# Reading an Antibody Interface, One Change at a Time

The surface at stake here has two parts. One is an edge strand at the start of the target, Met1 to Asn4, with Val78 and Tyr80 from the end of the chain beside it. The other is a set of loops carrying Trp32, Phe71 and Ala72, next to the strand residue Tyr66. The target is a peptidase C-terminal archaeal/bacterial domain-containing protein from Actinomycetes, and the binder is an antibody Fv.

Target: MRLNVPAGTRTLTITASGGTGNADLYYSPTTWATTTSSTQRSTGTGNAETLTVANPPAGYNYISLYGSQAFAGASVKVQY

Starting design, VH then VL: VH: EVQLVESGGGLVKPGGSLRLSCAASGFTFSDYPMSWVRQTPEKRLEWVATILPDGTALYFPDSVQGRFTISRDNAKNSLYLQMNSLRAEDTAVYYCARVELIPEQLFLDSWGQGTTVTVSS VL: DIVMTQTPLSLSVTPGQPASISCKSSQSFLNPIIVIDANWYLQKPGQSPQLLIYLDSNRASGVPDRFSGSGSGTDFTLKISRVEAEDVGVYYCLQSNVPPPTFGGGTKVEIK

Structure prediction before any mutation:
């Protein structure tokens, strides 16, 4: 998922919730967020995950959901 | 030349099972996410599932959860969809598709010819 | 889920004339930080869908320059500058930024 972050944004809060299975959140300020390219991740049990990014760069930022196990129906909320 | 060839479709009664296969050639299969997309008789397209190069699976319609299993065999350049507990609403043409991983988002850059699944009593 | 609404549902075009197809996302940008892009596919009669345009405006390999895409926010447009007989079929838009990925309902283009 690609975000267009406004200049001067102090905090991005990314929350995954709902659905079934186990999904993890990944964030990258520069490219597609993968297990290898991400700069931050939230890895818990289930789909309830939260990332807080301080002082994100303006412009395109990237968020991905990946599961070490199957997951479905998870929602992603972004606050800035 | 990218080629994707689906097989395994057919007529099946509700509650039955089918296993779809997709043979891939013309690219490094193990580098690409692969997907199944279905087209209903009403010509609507629905993205069913995606499997990442490492075997991580994503399922999109809630109705397929626990009934369908996407898998891949990178050594055989093959993608599979195991469909169990089939329902009339699963009647569709099932396409194998390659997902392009360009930095900004996922999209389907190559499609097979499709295999028809008909679920009818 | 994001609904992609295409208009018109069908379009009858004289050869050599322009055509325009609209795709609108159901996500009002209540959260304007989330970016939606459109990808466009053509399904010719008896064929599988083929990629035309990715990420709003980029033509896929081998796609003629009479096809162009544009748009941002919730509104996306595919244009054909001069419709040819080979352009007939059903056009679909796709968003794949917000899971689940979703297709538009299709626009049938035919020659009159």
């Amino acid at each position: 998922m690609r975000l267009n972050v406004p200049a001067g944004t102090r905090t991005l809060t990314i929350t995954a919730s709902g659905g079934t299975g186990n999904a993890d959140l990944y964030y990258s300020p520069t490219t597609w967020a993968t297990t290898t390219s991400s700069t931050q991740r939230s890895t818990g049990t289930g789909n309830a995950e939260t990332l807080t990014v301080a002082n994100p760069p303006a412009g395109y930022n990237y968020i991905s959901l990946y599961g070490s196990q199957a997951f479905a129906g998870a929602s992603v909320k972004v606050q800035y | 030349e990218v080629q994707l060839v689906e097989s395994g479709g057919g007529l099946v009664k509700p509650g039955g099972s089918l296993r779809l296969s997709c043979a891939a050639s013309g690219f490094t299969f193990s580098d690409y996410p692969m997907s199944w997309v279905r087209q209903t008789p009403e010509k609507r397209l629905e993205w069913v599932a995606t499997i990442l190069p490492d075997g991580t699976a994503l399922y999109f319609p809630d109705s397929v959860q626990g009934r369908f299993t996407i898998s891949r065999d990178n050594a055989k350049n093959s993608l599979y969809l195991q469909m169990n507990s089939l329902r009339a609403e699963d009647t569709a043409v099932y396409y194998c598709a390659r997902v392009e991983l360009i930095p900004e988002q996922l999209f389907l850059d190559s499609w097979g010819q499709g295999t028809t699944v008909t679920v009818s009593s | 889920d994001i609904v992609m609404t295409q208009t018109p549902l069908s379009l009858s075009v004289t050869p050599g004339q322009p055509a325009s197809i609209s795709c609108k996302s159901s996500q009002s940008f209540l959260n304007p930080i989330i970016v939606i892009d459109a990808n466009w596919y053509l399904q010719k009669p008896g064929q599988s869908p083929q990629l035309l345009i990715y990420l709003d405006s980029n033509r896929a390999s081998g796609v003629p320059d009479r096809f162009s895409g544009s748009g941002s926010g919730t509104d996306f447009t595919l244009k054909i500058s001069r419709v040819e007989a080979e352009d007939v079929g059903v056009y679909y838009c796709l968003q794949s930024n917000v899971p689940p990925p979703t297709f538009g309902g299709g626009t049938k283009v035919e020659i009159k």

H: marks the heavy chain and L: the light chain, each numbered sequentially from its first residue. All structures and outcomes below are computed, not measured.

In the starting design, the light chain runs along the target's first strand. L:Ile33 and L:Val35 pair backbone to backbone with target Asn4 and Arg2, and L:Asp37 forms a salt bridge with Arg2. The heavy chain covers the loops: H:Leu52 rests on target Tyr66, H:Leu58 on Phe71, and H:Leu101 and H:Leu106 on Trp32. Each candidate below is compared with the running best, which at first is this design.

## 1. H:Leu52Tyr / L:Ile34Glu

Within the binder, the H:Leu52Tyr / L:Ile34Glu change is predicted to decrease its affinity for the target, so the starting design remains the running best. H:Leu52, in CDR-H2, had packed on target Tyr66, and L:Ile34, in CDR-L1, on target Met1. Neither replacement is placed with confidence. Glutamate is a poor chemical match for the apolar Met1, which may contribute, but the pair cannot be separated.

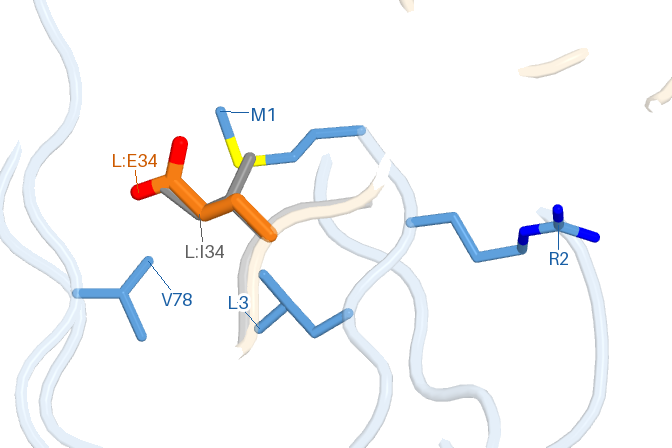
Close-up of L:Ile34Glu near target Met1, Arg2, Leu3 and Val78, with the old side chain gray, the new one orange and the target blue. Throughout, dashed lines are the polar contacts of just the one model drawn; the description keeps to bonds found in a majority of the models.

## 2. L:Val35His

L:Val35His, within the binding region of the binder, is predicted to disfavor binding to the target, and the change is dropped. L:Val35 sits mid-CDR-L1, pairing with the backbone of target Arg2 and packing against Arg2, Leu3 and Asn4. The histidine has no reliable modelled position. A likely reason is that a larger, polar ring replaces a compact apolar side chain in a close-packed spot.

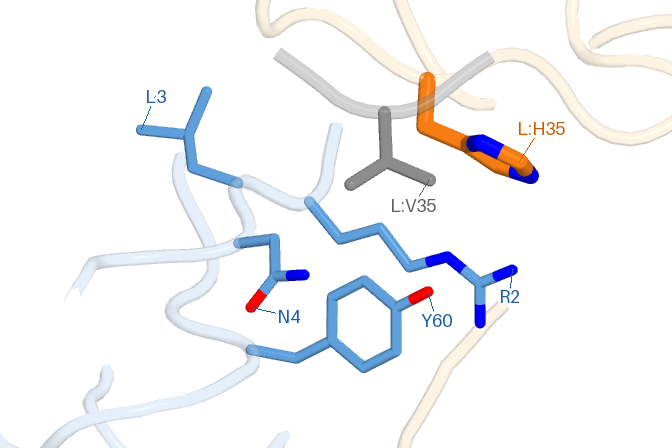
Close-up of L:Val35His with target Arg2, Leu3, Asn4 and Tyr60.

## 3. H:Pro103Ile / L:Pro32Leu

The complex between the target and the H:Pro103Ile / L:Pro32Leu variant is predicted to bind less tightly than the running best, which stays in place. Both prolines made only light contact: H:Pro103, in CDR-H3, with target Thr31, Trp32 and Tyr62, and L:Pro32, in CDR-L1, with Tyr80. Neither new side chain settles into a trustworthy pose. Losing proline's rigidity in two loops may matter, though the contacts do not show it, nor which change is responsible.

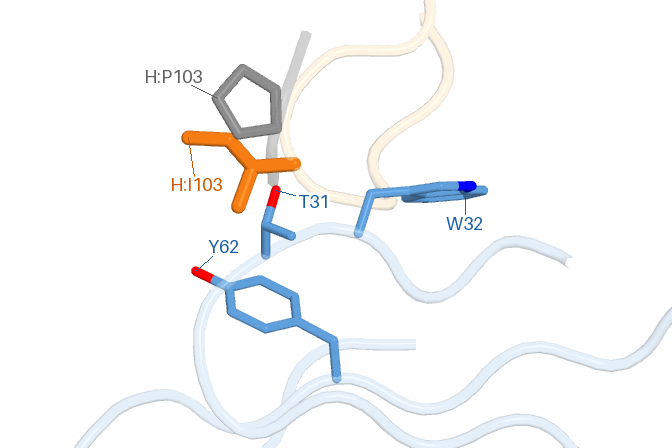
Close-up of H:Pro103Ile, laid onto the earlier design's pose, with target Thr31, Trp32 and Tyr62.

## 4. H:Ala57Ile

Within the binder, the H:Ala57Ile change is predicted not to alter its affinity for the target, and it is not carried forward. H:Ala57, in CDR-H2, only grazes target Ala70. Isoleucine offers more apolar surface, but the model does not place it confidently, so there is no clear new contact to weigh.

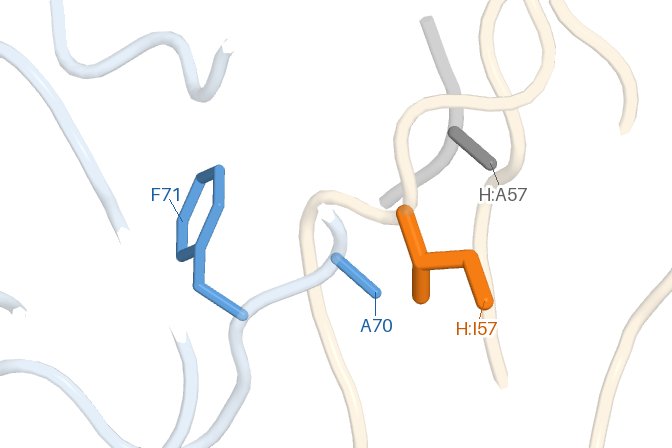
Close-up of H:Ala57Ile near target Ala70 and Phe71.

## 5. L:Val35Arg

L:Val35Arg, within the binding region of the binder, is predicted to disfavor binding to the target, so valine stays. This is the CDR-L1 position that pairs with target Arg2 and packs on Arg2, Leu3 and Asn4. As with histidine, the new side chain lacks a dependable pose. Arginine is also large and polar, and its positive charge would probably sit poorly beside Arg2.

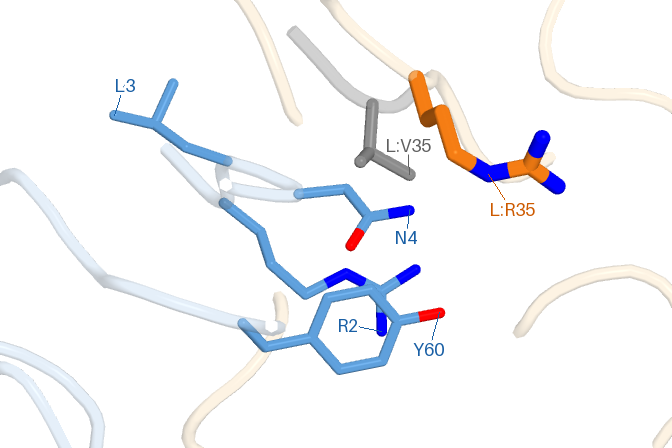
Close-up of L:Val35Arg, laid onto the earlier design's pose, with target Arg2, Leu3, Asn4 and Tyr60.

## 6. H:Leu52Met

The complex between the target and the H:Leu52Met variant is predicted to bind as tightly as the running best, which is kept. H:Leu52 packs on target Tyr66, whereas methionine holds no lasting contact there, and H:Gln65 also loses its packing on Ala72. These losses would suggest a weaker complex, so the contacts do not explain the unchanged prediction.

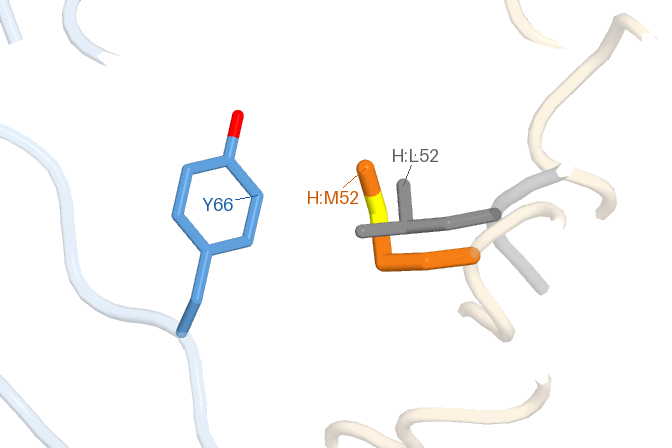
Close-up of H:Leu52Met facing target Tyr66.

## 7. H:Gln105Gly / L:Asn31Gln

Within the binder, the H:Gln105Gly / L:Asn31Gln change is predicted to increase its affinity for the target, and this candidate becomes the running best. H:Gln105, in CDR-H3, had no stable target contact, and glycine there just brushes Trp32. In CDR-L1, the L:Asn31 side chain hydrogen-bonded to the backbone of target Val78; the longer glutamine reaches the backbone of both Val76 and Val78.

Elsewhere, H:Asp54 gains a hydrogen bond to target Thr35, and H:Pro103 packs on Thr31 and hydrogen-bonds through its backbone to Tyr62. L:Ile33 loses its packing on Pro6. Glutamine's extra reach is a plausible contributor, but the two changes came together and their shares are unknown.

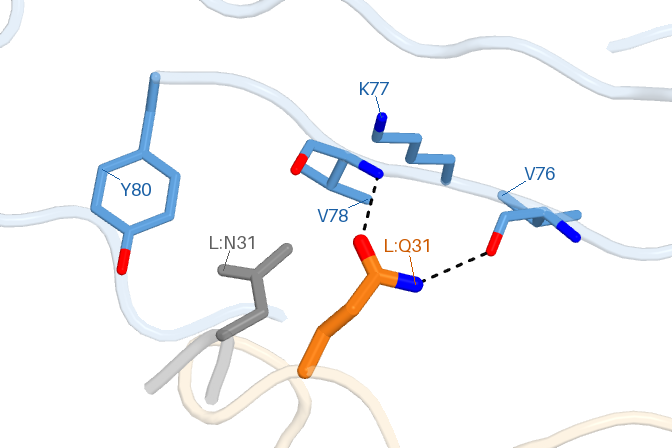
Close-up of L:Asn31Gln beside target Val76, Lys77, Val78 and Tyr80.

## 8. H:Leu52Glu

H:Leu52Glu, within the binding region of the binder, is predicted to have a neutral influence on binding to the target, and leucine is retained. Glutamate still packs on target Tyr66, as leucine did, and neighboring H:Tyr59 now packs on Ala70. The preserved Tyr66 contact may be why a change from apolar to charged costs so little here.

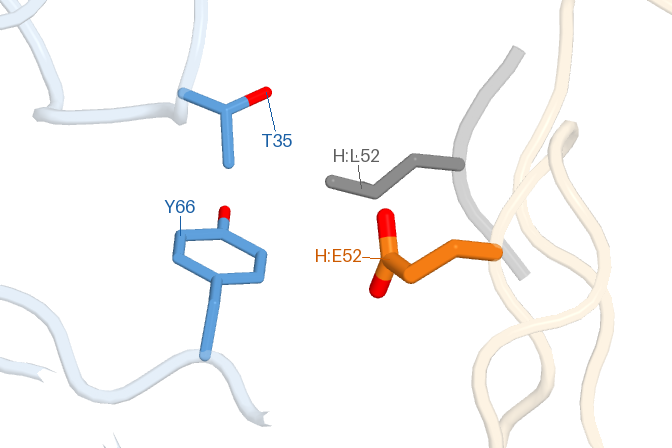
Close-up of H:Leu52Glu with target Thr35 and Tyr66.

## 9. H:Tyr59Gln

The complex between the target and the H:Tyr59Gln variant is predicted to bind far more tightly than the running best, and it takes over that role. H:Tyr59, in CDR-H2, had only skimmed target Ala70 and Phe71. Glutamine packs along Phe71, Ala72, Gly73 and Ala74, and its side chain hydrogen-bonds to the backbone of Gly73 and Ala74.

Nearby, H:Thr56 packs on target Thr35 and Gly67, and H:Ala57 pairs backbone to backbone with Gly67, while H:Leu58 gives up Phe71. The likely advantage is a slim side chain whose amide can satisfy exposed backbone groups.

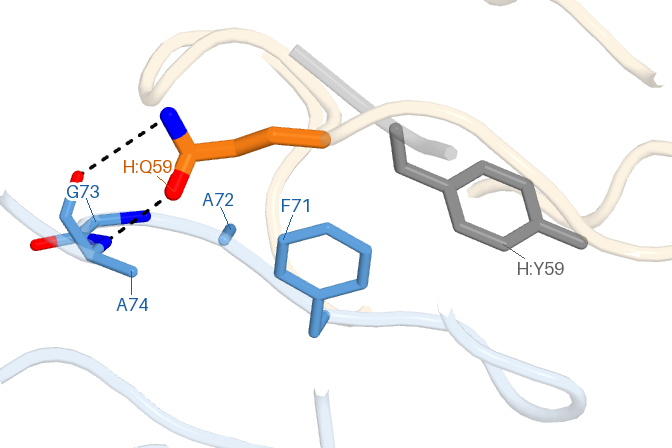
Close-up of H:Tyr59Gln, the old binder laid onto the new pose, with target Phe71, Ala72, Gly73 and Ala74.

## 10. H:Gln59Val

Within the binder, the H:Gln59Val change is predicted to decrease its affinity for the target, so glutamine stays. Valine only touches the edge of target Phe71, losing the packing on Ala72, Gly73 and Ala74 and both backbone hydrogen bonds. New contacts appear from H:Leu52 to Thr35, H:Asp62 to Ala72 and L:Ile34 to Leu3, evidently without making up the difference. Valine's side chain cannot hydrogen-bond, which probably explains much of the loss.

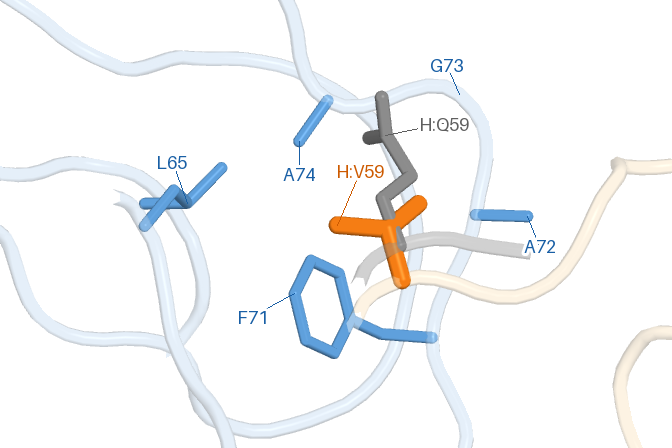
Close-up of H:Gln59Val with target Leu65, Phe71, Ala72, Gly73 and Ala74.

## 11. H:Gln59Tyr / L:Gln31Asn

H:Gln59Tyr / L:Gln31Asn, within the binding region of the binder, is predicted to strongly disfavor binding to the target, and neither change is kept. H:Tyr59 packs on target Ala70 but makes none of glutamine's contacts from Phe71 to Ala74. L:Asn31 keeps its bond to the Val78 backbone and packs on Tyr80, but no longer reaches Val76.

The backbone pairings of H:Ala57 with Gly67 and H:Phe60 with Phe71 also disappear. Lost hydrogen bonding at both positions fits the result, though the pair cannot be split.

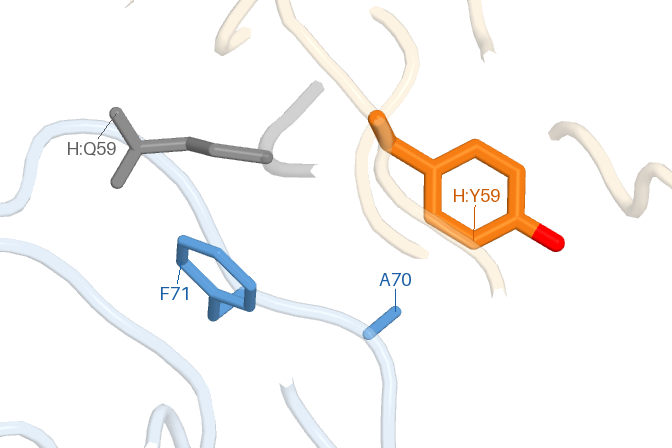
Close-up of H:Gln59Tyr, the old binder laid onto the new pose, with target Ala70 and Phe71.

## 12. H:Gly105Ser

The complex between the target and the H:Gly105Ser variant is predicted to bind as tightly as the running best, and glycine remains. Either residue makes only marginal contact with target Trp32 from CDR-H3. H:Glu104 gains packing on Arg2. A small side chain at the fringe of the interface probably has little to add.

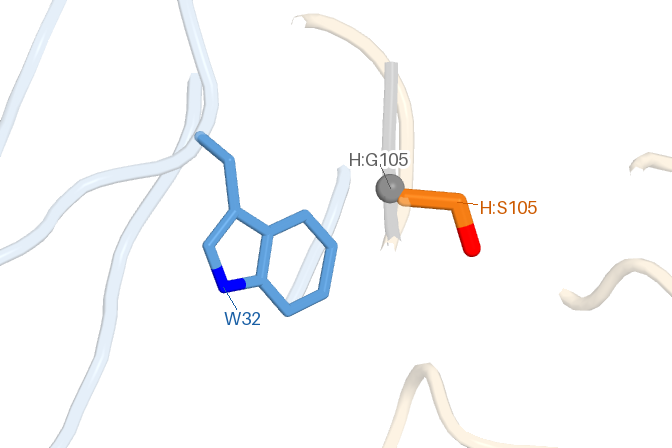
Close-up of H:Gly105Ser near target Trp32.

## 13. L:Pro99Arg

Within the binder, the L:Pro99Arg change is predicted to decrease its affinity for the target by a large margin, and proline is kept. L:Pro99, in CDR-L3, packs on target Met1. Arginine leaves Met1 and hydrogen-bonds to the backbone of Ala74, while H:Gln59 loses its hydrogen bonds to Gly73 and Ala74 and its packing on Ala74. The long, charged side chain seems to disturb a better set of contacts than it creates.

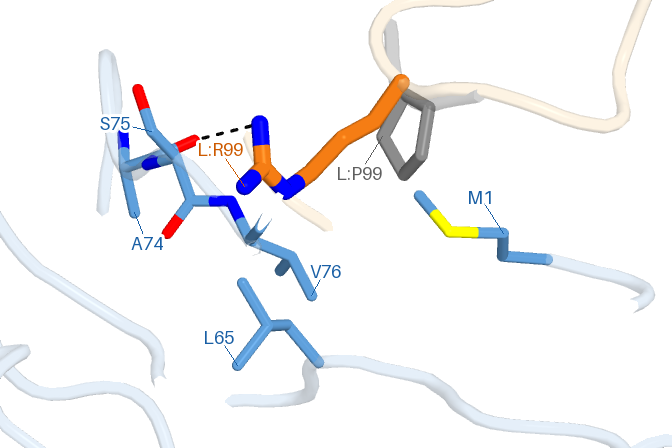
Close-up of L:Pro99Arg with target Met1, Leu65, Ala74, Ser75 and Val76.

## 14. L:Asp37Tyr

L:Asp37Tyr, within the binding region of the binder, is predicted to have a neutral influence on binding to the target, so aspartate stays. L:Asp37, in CDR-L1, forms a salt bridge with target Arg2; tyrosine packs on the same residue instead. Contact between an aromatic ring and arginine may offset the lost charge pairing.

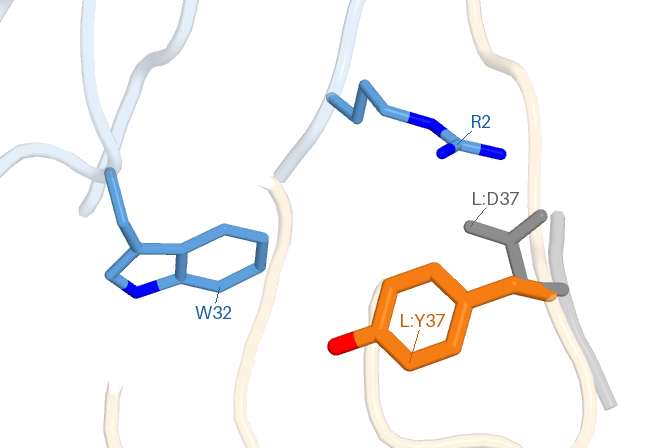
Close-up of L:Asp37Tyr with target Arg2 and Trp32.

## 15. H:Ala57Ile

The complex between the target and the H:Ala57Ile variant is predicted to bind more tightly than the running best, and the change is carried forward. Isoleucine keeps the backbone pairing with target Gly67 and adds packing on Gln69. H:Leu52 also packs on Thr34 and L:Gln31 on Lys77, while H:Thr56 loses Gly67.

The same change was neutral in the starting design, where position 57 had no such pairing. The larger side chain may pay off only once the loop is held close to the target.

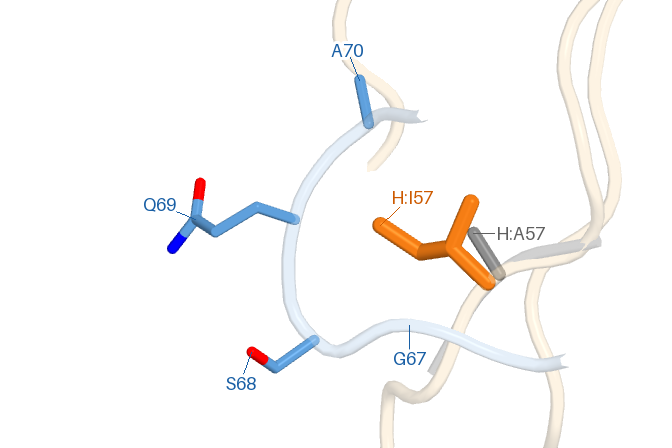
Close-up of H:Ala57Ile with target Gly67, Ser68, Gln69 and Ala70.

## 16. H:Gly105Ser

Within the binder, the H:Gly105Ser change is predicted not to alter its affinity for the target, and glycine stays. Serine again only brushes target Trp32. H:Glu104 gains packing on Arg2, while L:Gln31 loses Lys77. As before, this small polar side chain finds no substantial partner.

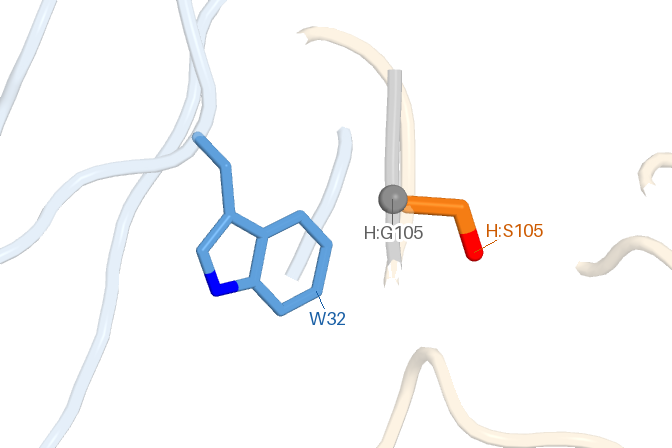
Close-up of H:Gly105Ser, in the design carrying H:Ile57, near target Trp32.

## What this target wants from a binder

The overall best is the candidate with H:Ile57, H:Gln59, H:Gly105 and L:Gln31, predicted to bind far more tightly than the starting design.

Final design, VH then VL: VH: EVQLVESGGGLVKPGGSLRLSCAASGFTFSDYPMSWVRQTPEKRLEWVATILPDGTILQFPDSVQGRFTISRDNAKNSLYLQMNSLRAEDTAVYYCARVELIPEGLFLDSWGQGTTVTVSS VL: DIVMTQTPLSLSVTPGQPASISCKSSQSFLQPIIVIDANWYLQKPGQSPQLLIYLDSNRASGVPDRFSGSGSGTDFTLKISRVEAEDVGVYYCLQSNVPPPTFGGGTKVEIK

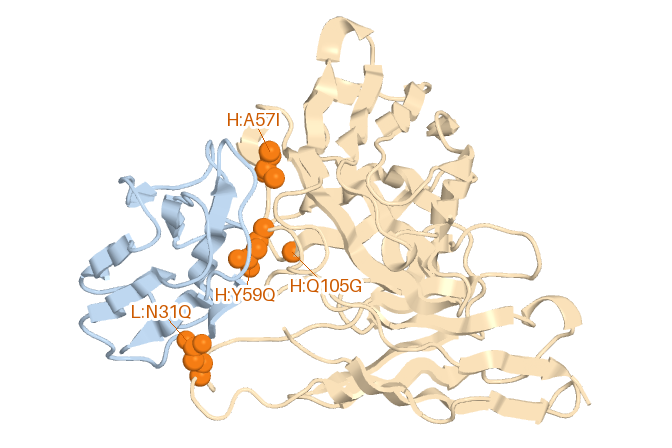
The whole final complex, target pale blue and binder pale orange, with the side chains that differ from the start shown as orange spheres.

The predictions favor a binder that meets the target's exposed backbone with well-placed hydrogen bonds and fills the space around them with modest apolar side chains. Position H:59 is the clearest case. It wants glutamine, which packs from target Phe71 to Ala74 and bonds to the backbone there. Valine is predicted to be worse, and tyrosine was much weaker than glutamine when the two were compared directly.

H:57 favors isoleucine, but only in the setting where the loop already pairs with target Gly67. At L:31, a side chain that hydrogen-bonds to the target's final strand looks useful. Glutamine reaches further than asparagine, though it was never tested alone.

Along the target's first strand, L:35 should stay a compact, apolar valine, since both histidine and arginine are predicted to weaken binding. L:99 should stay proline, and a long, charged arginine there is best avoided. L:37 is more flexible: it can engage target Arg2 through charge or through an aromatic ring.

Some positions matter less, or remain unresolved. H:52 tolerates methionine and glutamate, and H:105 accepts glycine or serine equally. The losses seen with H:Leu52Tyr / L:Ile34Glu and with H:Pro103Ile / L:Pro32Leu cannot be assigned to one partner, so keeping the original residues at L:34, H:103 and L:32 is the cautious choice.